The target is a virion structural protein from an unclassified member of the Caudoviricetes, the tailed phages. The sequence used here may be only one domain of it.

Target sequence: MAITIPYTRLASFKNLDKNLRWGQAFHSHMELHKITNPEDKEWCDKLWNADDRTAADLLASVVDYNN

The binder is an antibody Fv, which starts as: VH: QVQLQESGPGLVKPSETLSLTCTVSGGSISTKKEAWGWIRQPPGKGLEWIGSIYYNRQTNYNPSLKSRVTISVDTSKNQFSLKMNSMTAADTAVYYCARIKLMFTIDGNLRLLIYLDYWGQGTLVTVSS VL: QSALTQPPSVSGAPGQRVAISCTGSSALIGEDAAAHWYQQLPRTAPKLLIYGNSNRPSGVPDRFSGSQSGTSASLVITGLQPEDEADYFCQSLDINTNLPVFGTGTKVTVL

Backbone model:
């Protein structure tokens, strides 16, 4: 898996759209729909479909904690 | 149950390098969503975070110490280590190693929880001529 | 540098309730950040007492509880026992810098 999300992008993001789950809002914010390679796309699709608990779990494995 | 044990010299001369090792048992140093940290406490004073090394080998250091600190991992021995250069009397403290849990939670807002669930017993390091 | 401020000391008689505050900026305590608490008995290493504002690890008595409101977190000890005499530290993560920050510490004295 090559997808990496800078911590600073997570820390600055707020979900302001009450009609979206957090994972959907973040997916849209980061424009993850543009990712097409199969392994990274699978992770992005999981994030889109995730409830908040699952979304939180998905983040931990892809965060760059130094940026 | 995870256990951590610090080892290294208790006495360091001024300007020399401190080298400490933390041996981890009852768990793997490579476990995802974990990091491994060093914390110090001058006698009778509070706790100061020194730095940590994440399961993916990224490091995060206290900016006031960053120029003097290196944290590394030896996976074959299930150990992580602290090197701190240019020691002075102000660096005299009890040094602890700890396991750090990394947890995101989402309850309307995203939170990153970083907390230290297991600590070593501590080792006193005195900097004296 | 960010700071988490605690009262230097609190005291209570056995059986009483004591509370310890931990106050900081919104980057340290708030909707985006949580407080954790450690107990340090005399001459021992700190031990995790509360994480994520209010969660008790297995083995921590239910007389210890935590909460957060605004930019303040609180640790409450009910039914104070002599063995609760210790130093207590809060800790959080500065969300702007990704740096762990420890509170100034509070000595609890059991009268």
């Amino acid at each position: 898996m090559a997808i990496t999300i800078p911590y600073t992008r997570l820390a600055s993001f707020k979900n302001l759209d009450k009609n979206l789950r957090w994972g959907q809002a973040f997916h849209s914010h980061m424009e993850l729909h543009k990712i097409t390679n199969p392994e990274d796309k699978e992770w992005c699709d999981k994030l889109w479909n995730a409830d908040d608990r699952t979304a939180a779990d998905l983040l931990a494995s892809v965060v760059d904690y130094n940026n | 149950q995870v256990q951590l044990q610090e080892s290294g010299p208790g006495l360091v001369k001024p300007s020399e390098t401190l080298s400490l090792t933390c041996t981890v048992s009852g768990g793997s140093i490579s476990t995802k969503k974990e990091a491994w940290g060093w914390i110090r406490q001058p006698p009778g004073k509070g706790l100061e975070w020194i730095g940590s090394i994440y399961y993916n080998r990224q490091t995060n250091y206290n900016p006031s110490l960053k120029s003097r600190v290196t944290i590394s991992v030896d996976t074959s021995k299930n150990q992580f280590s602290l090197k701190m250069n240019s020691m002075t009397a102000a660096d005299t403290a009890v040094y602890y190693c700890a396991r750090i849990k990394l947890m995101f939670t989402i309850d309307g807002n995203l939170r990153l929880l970083i907390y230290l669930d297991y600590w070593g017993q501590g080792t006193l390091v005195t900097v004296s001529s | 540098q960010s700071a988490l401020t605690q009262p230097p000391s609190v005291s209570g008689a056995p059986g009483q309730r004591v509370a310890i505050s931990c106050t900081g900026s919104s980057a340290l305590i708030g909707e985006d950040a949580a407080a954790h608490w450690y107990q340090q008995l005399p001459r021992t290493a700190p031990k995790l007492l509360i994480y994520g504002n209010s969660n008790r690890p297995s083995g921590v008595p239910d007389r210890f509880s935590g909460s957060q409101s605004g930019t303040s977190a609180s640790l409450v000890i009910t039914g104070l026992q002599p063995e609760d005499e210790a130093d207590y530290f809060c800790q959080s993560l500065d969300i702007n810098t990704n740096l762990p920050v420890f509170g100034t510490g509070t000595k609890v004295t059991v009268l």

The site takes in a helical stretch around Y7 to S12, the loop after it, helical W22, a later helix around D52 to S61, and the tail from V63 to N67. Binder residues carry H: for the heavy chain or L: for the light chain, and target residues have no prefix. Numbering is sequential along each chain. All structures and binding effects described here are computed, and none is measured.

The first trial, H:L110G in CDR-H3, looks like a large step backward in predicted binding. The leucine lies against L10 and W22, whereas the glycine variant cannot be placed on the target with confidence, so it has no reliable contacts to compare. The likely cost is the loss of a side chain covering this hydrophobic patch, perhaps with added loop flexibility. The starting design remains the running best.

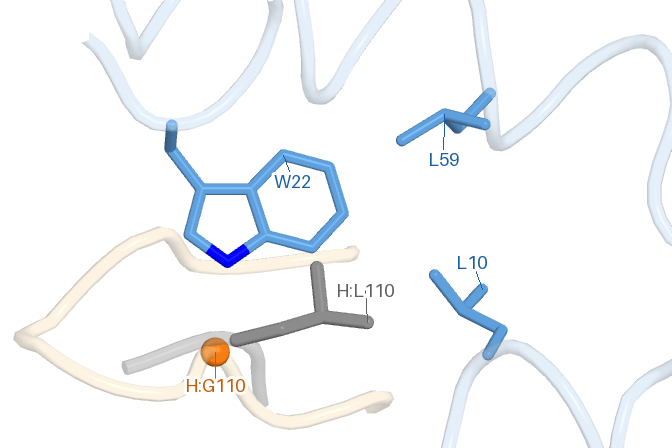
H:L110G is shown beside L10, W22 and L59, with the old side chain in gray, the new one in orange and target residues in blue. Dashes in these pictures mark polar contacts in a single prediction; some don't hold up in repeat predictions, and the text doesn't count them.

If we introduce H:L102T, also in CDR-H3, predicted binding holds steady. The leucine packs against Y65, and threonine keeps that contact while adding a hydrogen bond to it. The polar gain may simply offset the smaller nonpolar surface. The change is not kept.

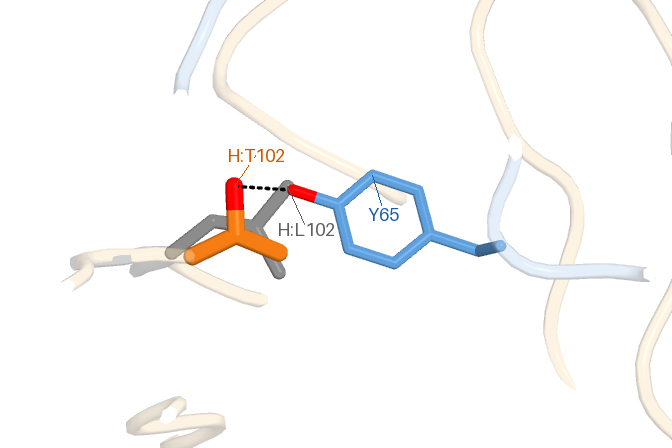
H:L102T is shown with target Y65.

Predicted binding improves after H:L112I. This CDR-H3 leucine touches Y7 and Y65, while isoleucine touches Y7 and A11, and H:F104 also loses contact with Y65. The two side chains are the same size, so shape is the probable cause: branching nearer the backbone seems to suit the helix face bearing Y7 and A11. This design becomes the running best.

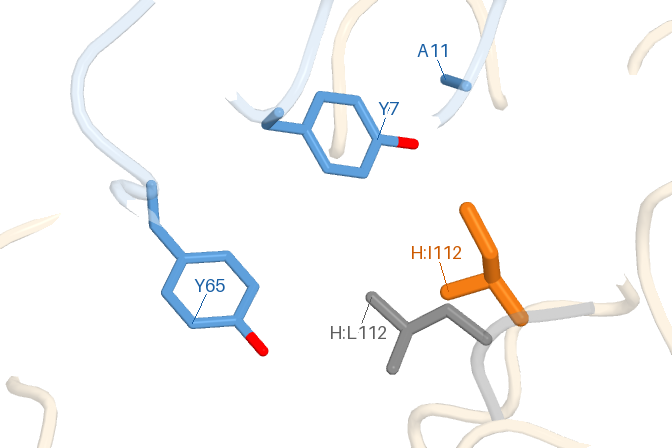
H:L112I is shown with Y7, A11 and Y65.

Against the target, H:K33Y in CDR-H1 makes for a worse binder in the model. Lysine rests on A60, and tyrosine extends that contact to S61. CDR-H2 gains contacts with D64 and N67, but H:I112 leaves A11. The missing positive charge may matter, since the lysine pairs with D57 in the starting design, although that salt bridge is not steady in the running best. The lysine stays.

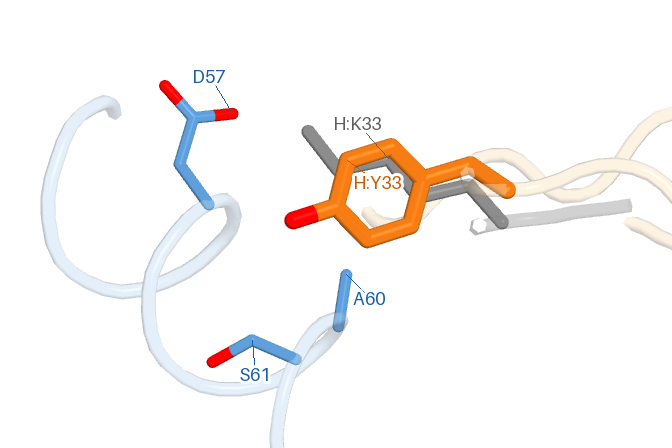
H:K33Y is shown with D57, A60 and S61.

With H:N60V in CDR-H2, computed binding holds. The asparagine has no steady target contact at this stage, and valine only grazes Y65 and N66. Elsewhere, H:K33 pairs with D57, H:Y55 hydrogen-bonds to the S61 backbone and H:Q58 meets D64, with no net benefit. Valine probably buries too little surface to matter, and it is not kept.

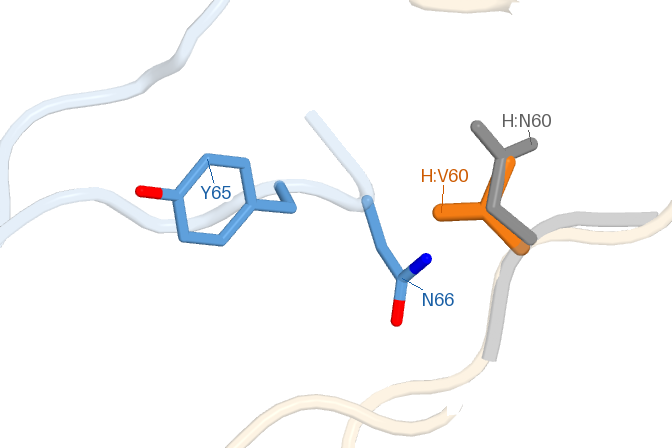
H:N60V is shown with Y65 and N66.

The H:F104M mutant looks like a step backward in the prediction. In CDR-H3, the phenylalanine spans a nonpolar surface made of L10, A56, L59, A60 and V63. Methionine keeps the leucines and the valine but loses both alanines, and H:I112 slips off A11 amid small shifts along the tail. A slim, flexible chain apparently covers this surface less well than a broad ring, so phenylalanine stays.

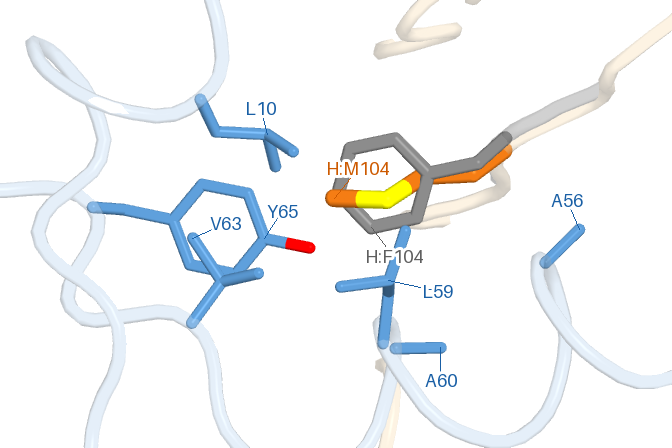
H:F104M is shown with L10, A56, L59, A60, V63 and Y65.

If we introduce H:T105S at the next position, we can expect steady binding. Threonine and serine both only brush A56, so the lost methyl group seems to contribute little. L:N98 picks up a hydrogen bond to the Y65 backbone, but the running best is unchanged.

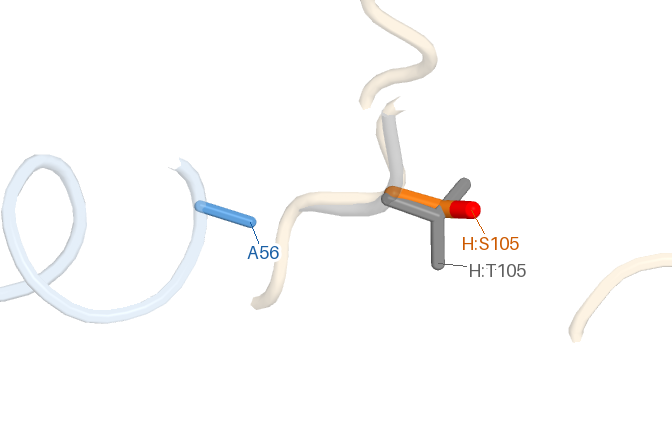
H:T105S is shown with target A56.

Modelled binding deteriorates after H:N56V in CDR-H2. The asparagine makes only glancing contact with V63, and valine makes no steady contact, which does little to explain the result. However, H:K33 loses A60 and H:Q58 loses its hydrogen bond to D64. The effect may be indirect, since asparagine can adopt turn conformations that valine tolerates poorly. The change is dropped.

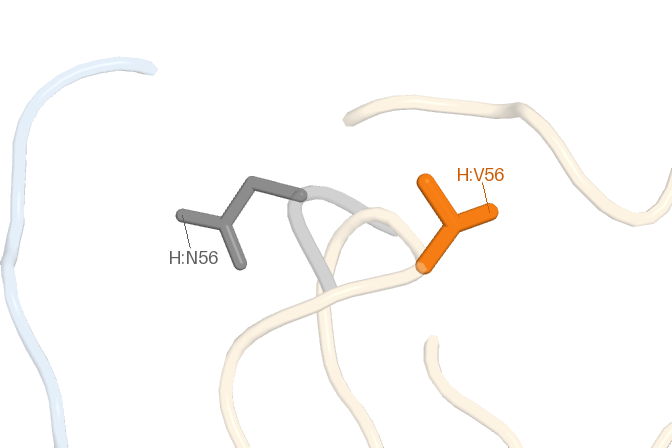
H:N56V is shown with the old binder laid onto the new pose and no target residue near enough to draw.

L:N98W in CDR-L3 leaves predicted binding unchanged. Asparagine packs against Y7, and the larger tryptophan reaches Y65 as well. The heavy chain gains contacts with D57, D64 and N67, but H:I112 loses Y7 and A11, and H:K33 loses A60. The ring seems to trade one set of contacts for another, and it is not carried forward.

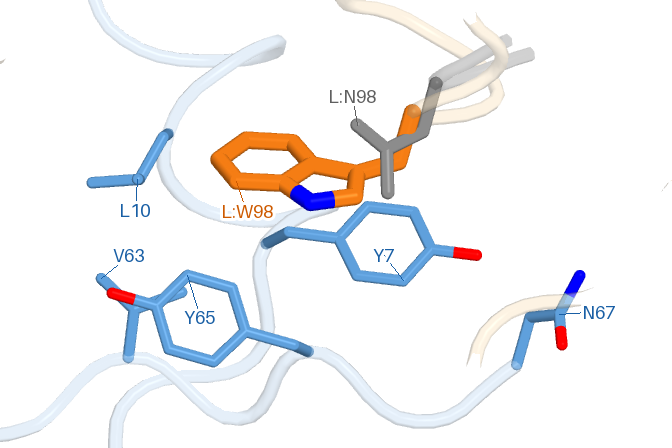
L:N98W is shown with Y7, L10, V63, Y65 and N67.

For H:L110Y, computed binding worsens sharply. Tyrosine keeps the leucine's contacts with L10 and W22 and adds L59, and new contacts form elsewhere with D57, K14 and Y65. Yet H:Q58 lets go of D64 and N66, and H:L102 leaves Y65. A bulky ring with a polar tip may fit this patch only by unsettling the rest of the interface. Taken with the glycine result, this suggests a need for a medium-sized hydrophobic residue, and leucine stays.

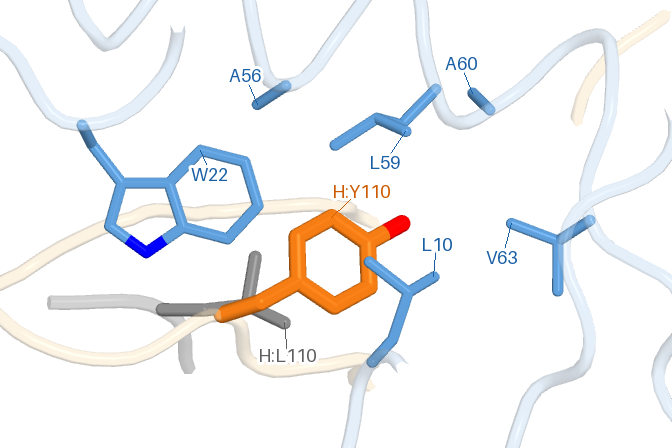
H:L110Y is shown with L10, W22, A56, L59, A60 and V63.

Honestly, the L:N98H mutant looks like a wash in the model. Like tryptophan, histidine adds Y65 to the asparagine's contact with Y7, while CDR-H2 gains contacts with S61 and D64. Neither ring offers a predicted advantage, which suggests a tolerant position. The asparagine is retained.

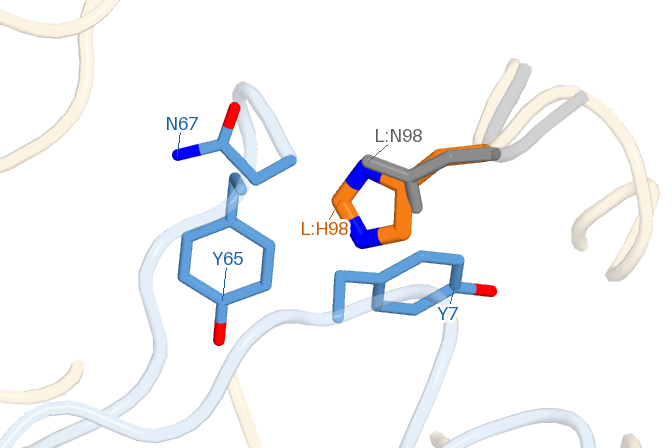
L:N98H is shown with Y7, Y65 and N67.

If we introduce L:D32F in CDR-L1, predicted binding stays level. Aspartate forms a salt bridge with K14, whereas phenylalanine packs against that lysine, and H:Y55 gains a hydrogen bond to the S61 backbone. Nonpolar contact with the long lysine side chain can apparently stand in for the charge pair. The running best stands.

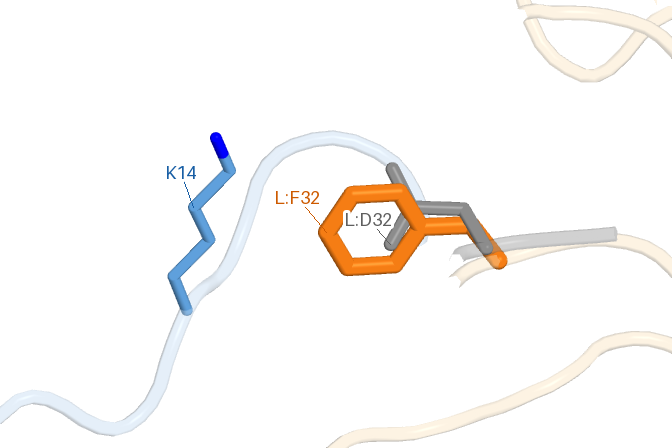
L:D32F is shown with target K14.

Binding is predicted to improve after L:D32M. Methionine gives up the aspartate's salt bridge and settles on A11, while neighbouring L:E31 takes over the pairing with K14. H:Y55 and L:N98 also gain hydrogen bonds to the backbone of S61 and Y65, respectively. Unlike phenylalanine, the flexible chain reaches the helix, and the likely benefit is added packing with K14 still paired. The change joins H:L112I in the running best.

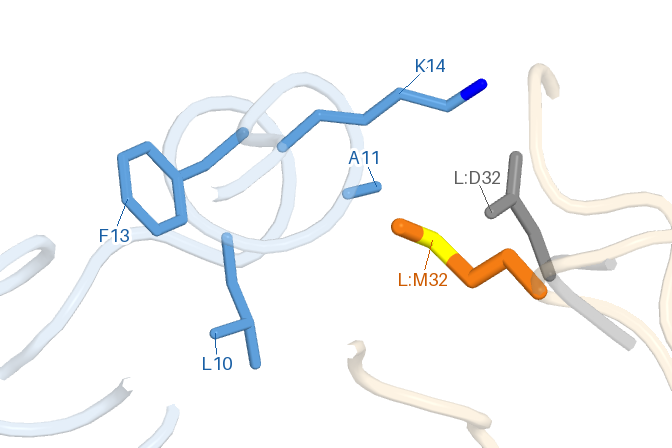
L:D32M is shown with L10, A11, F13 and K14.

Against the target, H:I114M in CDR-H3 makes for an unchanged binder in the calculation. Isoleucine just skims Y65, and methionine has no steady contact. L:I95 gains A11, but L:N98 loses its hydrogen bond to Y65 and H:D107 comes close to the like-charged D52. These small shifts may cancel, and the change is not kept.

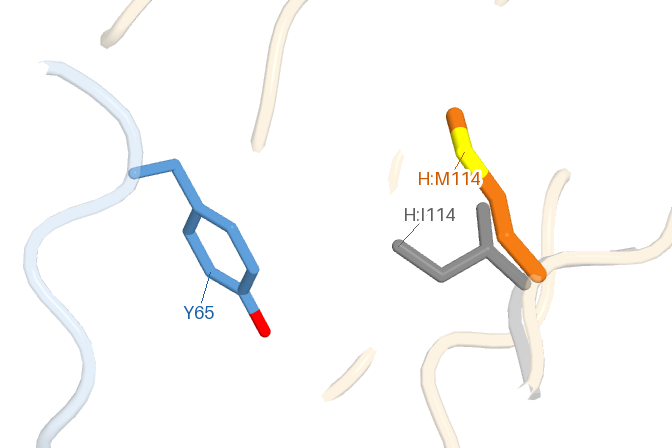
H:I114M is shown with target Y65.

With L:L93N in CDR-L3, modelled binding improves. Leucine makes only marginal contact with Y7, while asparagine forms a hydrogen bond to it. H:T59 and H:N60 also engage N67, although H:F104 loses L10, and hydrogen bonds from H:Y55 to S61 and H:G108 to D52 disappear. An amide is a plausible partner for the tyrosine's polar end, though the better hold on the tail may share the credit. The running best now carries H:L112I/L:D32M/L:L93N.

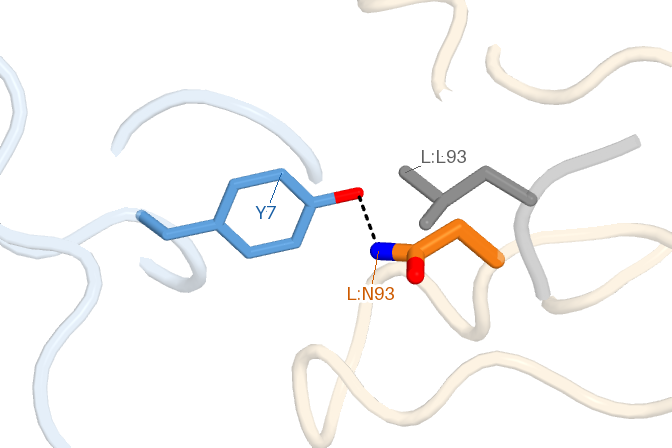
L:L93N is shown with target Y7.

The L:I95V mutant looks like a wash for predicted binding. In CDR-L3, isoleucine rests on A11 and S12, and valine keeps both contacts, though L:M32 loses its own contact with S12. Isoleucine's extra carbon seems dispensable when the branch next to the backbone is preserved. The running best keeps isoleucine.

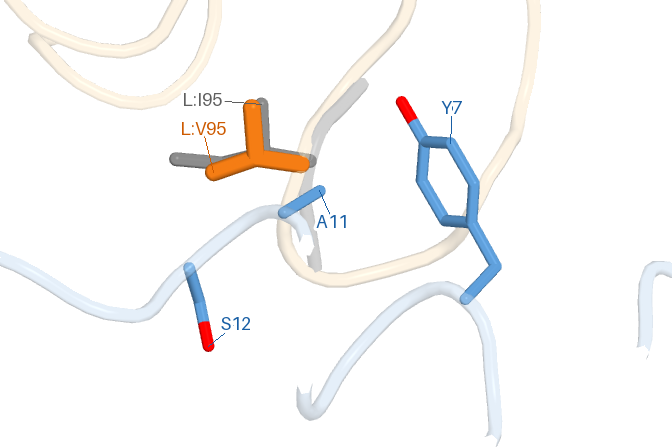
L:I95V is shown with Y7, A11 and S12.

If we introduce H:F104G, the prediction is much looser binding. The ring now covers A56, L59, A60 and V63, whereas glycine scarcely reaches A56. The backbone hydrogen bond between H:T59 and N67 goes too. Methionine gives partial coverage and a plain loss, and glycine almost none and a large loss, so filling this surface appears central. The change is discarded.

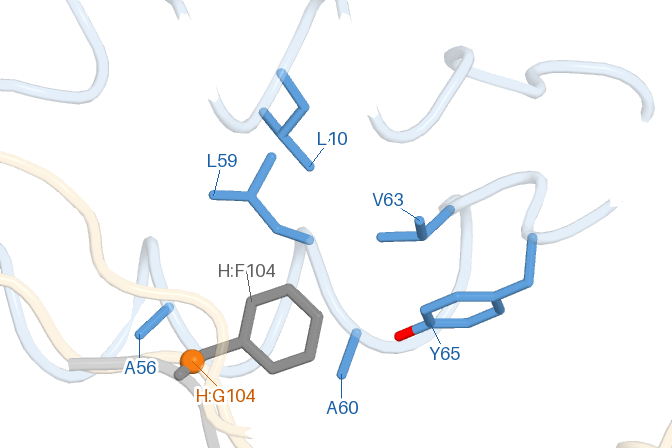
H:F104G is shown with L10, A56, L59, A60, V63 and Y65.

Computed binding deteriorates greatly after L:I95L. Leucine keeps the isoleucine's contact with A11 but loses S12. Further off, H:L110 leaves L59, H:I112 leaves L10 and H:T59 loses its bond to N67, despite new contacts from H:F104, H:G108 and L:M32. Since valine is tolerated, branching next to the backbone probably matters more than size, although the contacts do not fully explain so large a drop. Isoleucine stays.

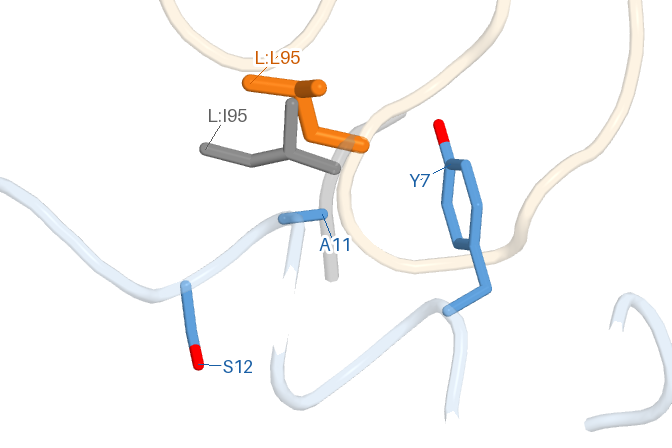
L:I95L is shown with Y7, A11 and S12.

The best design overall is H:L112I/L:D32M/L:L93N, which is predicted to bind far better than the start, with a confidently modelled interface.

Final sequence: VH: QVQLQESGPGLVKPSETLSLTCTVSGGSISTKKEAWGWIRQPPGKGLEWIGSIYYNRQTNYNPSLKSRVTISVDTSKNQFSLKMNSMTAADTAVYYCARIKLMFTIDGNLRILIYLDYWGQGTLVTVSS VL: QSALTQPPSVSGAPGQRVAISCTGSSALIGEMAAAHWYQQLPRTAPKLLIYGNSNRPSGVPDRFSGSQSGTSASLVITGLQPEDEADYFCQSNDINTNLPVFGTGTKVTVL

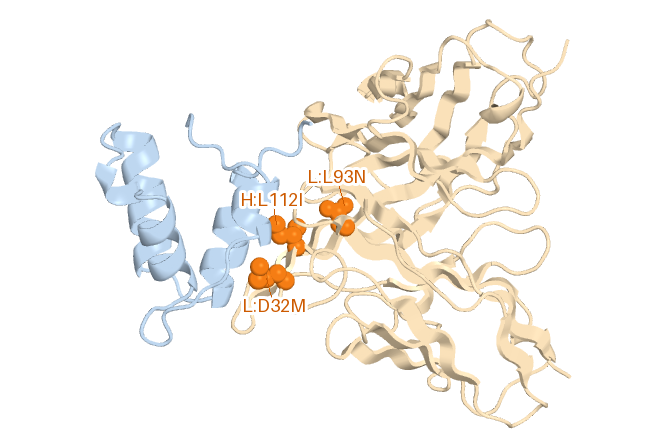
The whole final complex is shown with the target in pale blue, the binder in pale orange and the side chains that differ from the start as orange spheres.

The predictions favor a binder that covers the target's hydrophobic face with well-fitted CDR-H3 side chains. That means a broad ring at H:104 over A56, L59, A60 and V63, and a leucine at H:110 against L10, W22 and L59. H:I106 adds packing around W22 and A56, though no trial tests it.

Along the helix from Y7 to S12, they favor side chains branched next to the backbone: isoleucine at H:112, and isoleucine or valine at L:95. An asparagine at L:93 supplies a hydrogen bond to Y7. A flexible methionine suits L:32, which lies against S12 and K14 in the final model.

At the polar edges, the predictions favor keeping H:K33 opposite D57 and keeping H:N56 in CDR-H2, the loop that hydrogen-bonds along the tail from Y65 to N67. H:60, H:102, H:105, H:114 and L:98 tolerate the substitutions tried, without gain. The changes to avoid are shrinking H:104, putting glycine or tyrosine at H:110, and using leucine at L:95, along with tyrosine at H:33 and valine at H:56. Across this site, side-chain shape appears a better guide to predicted binding than added bulk.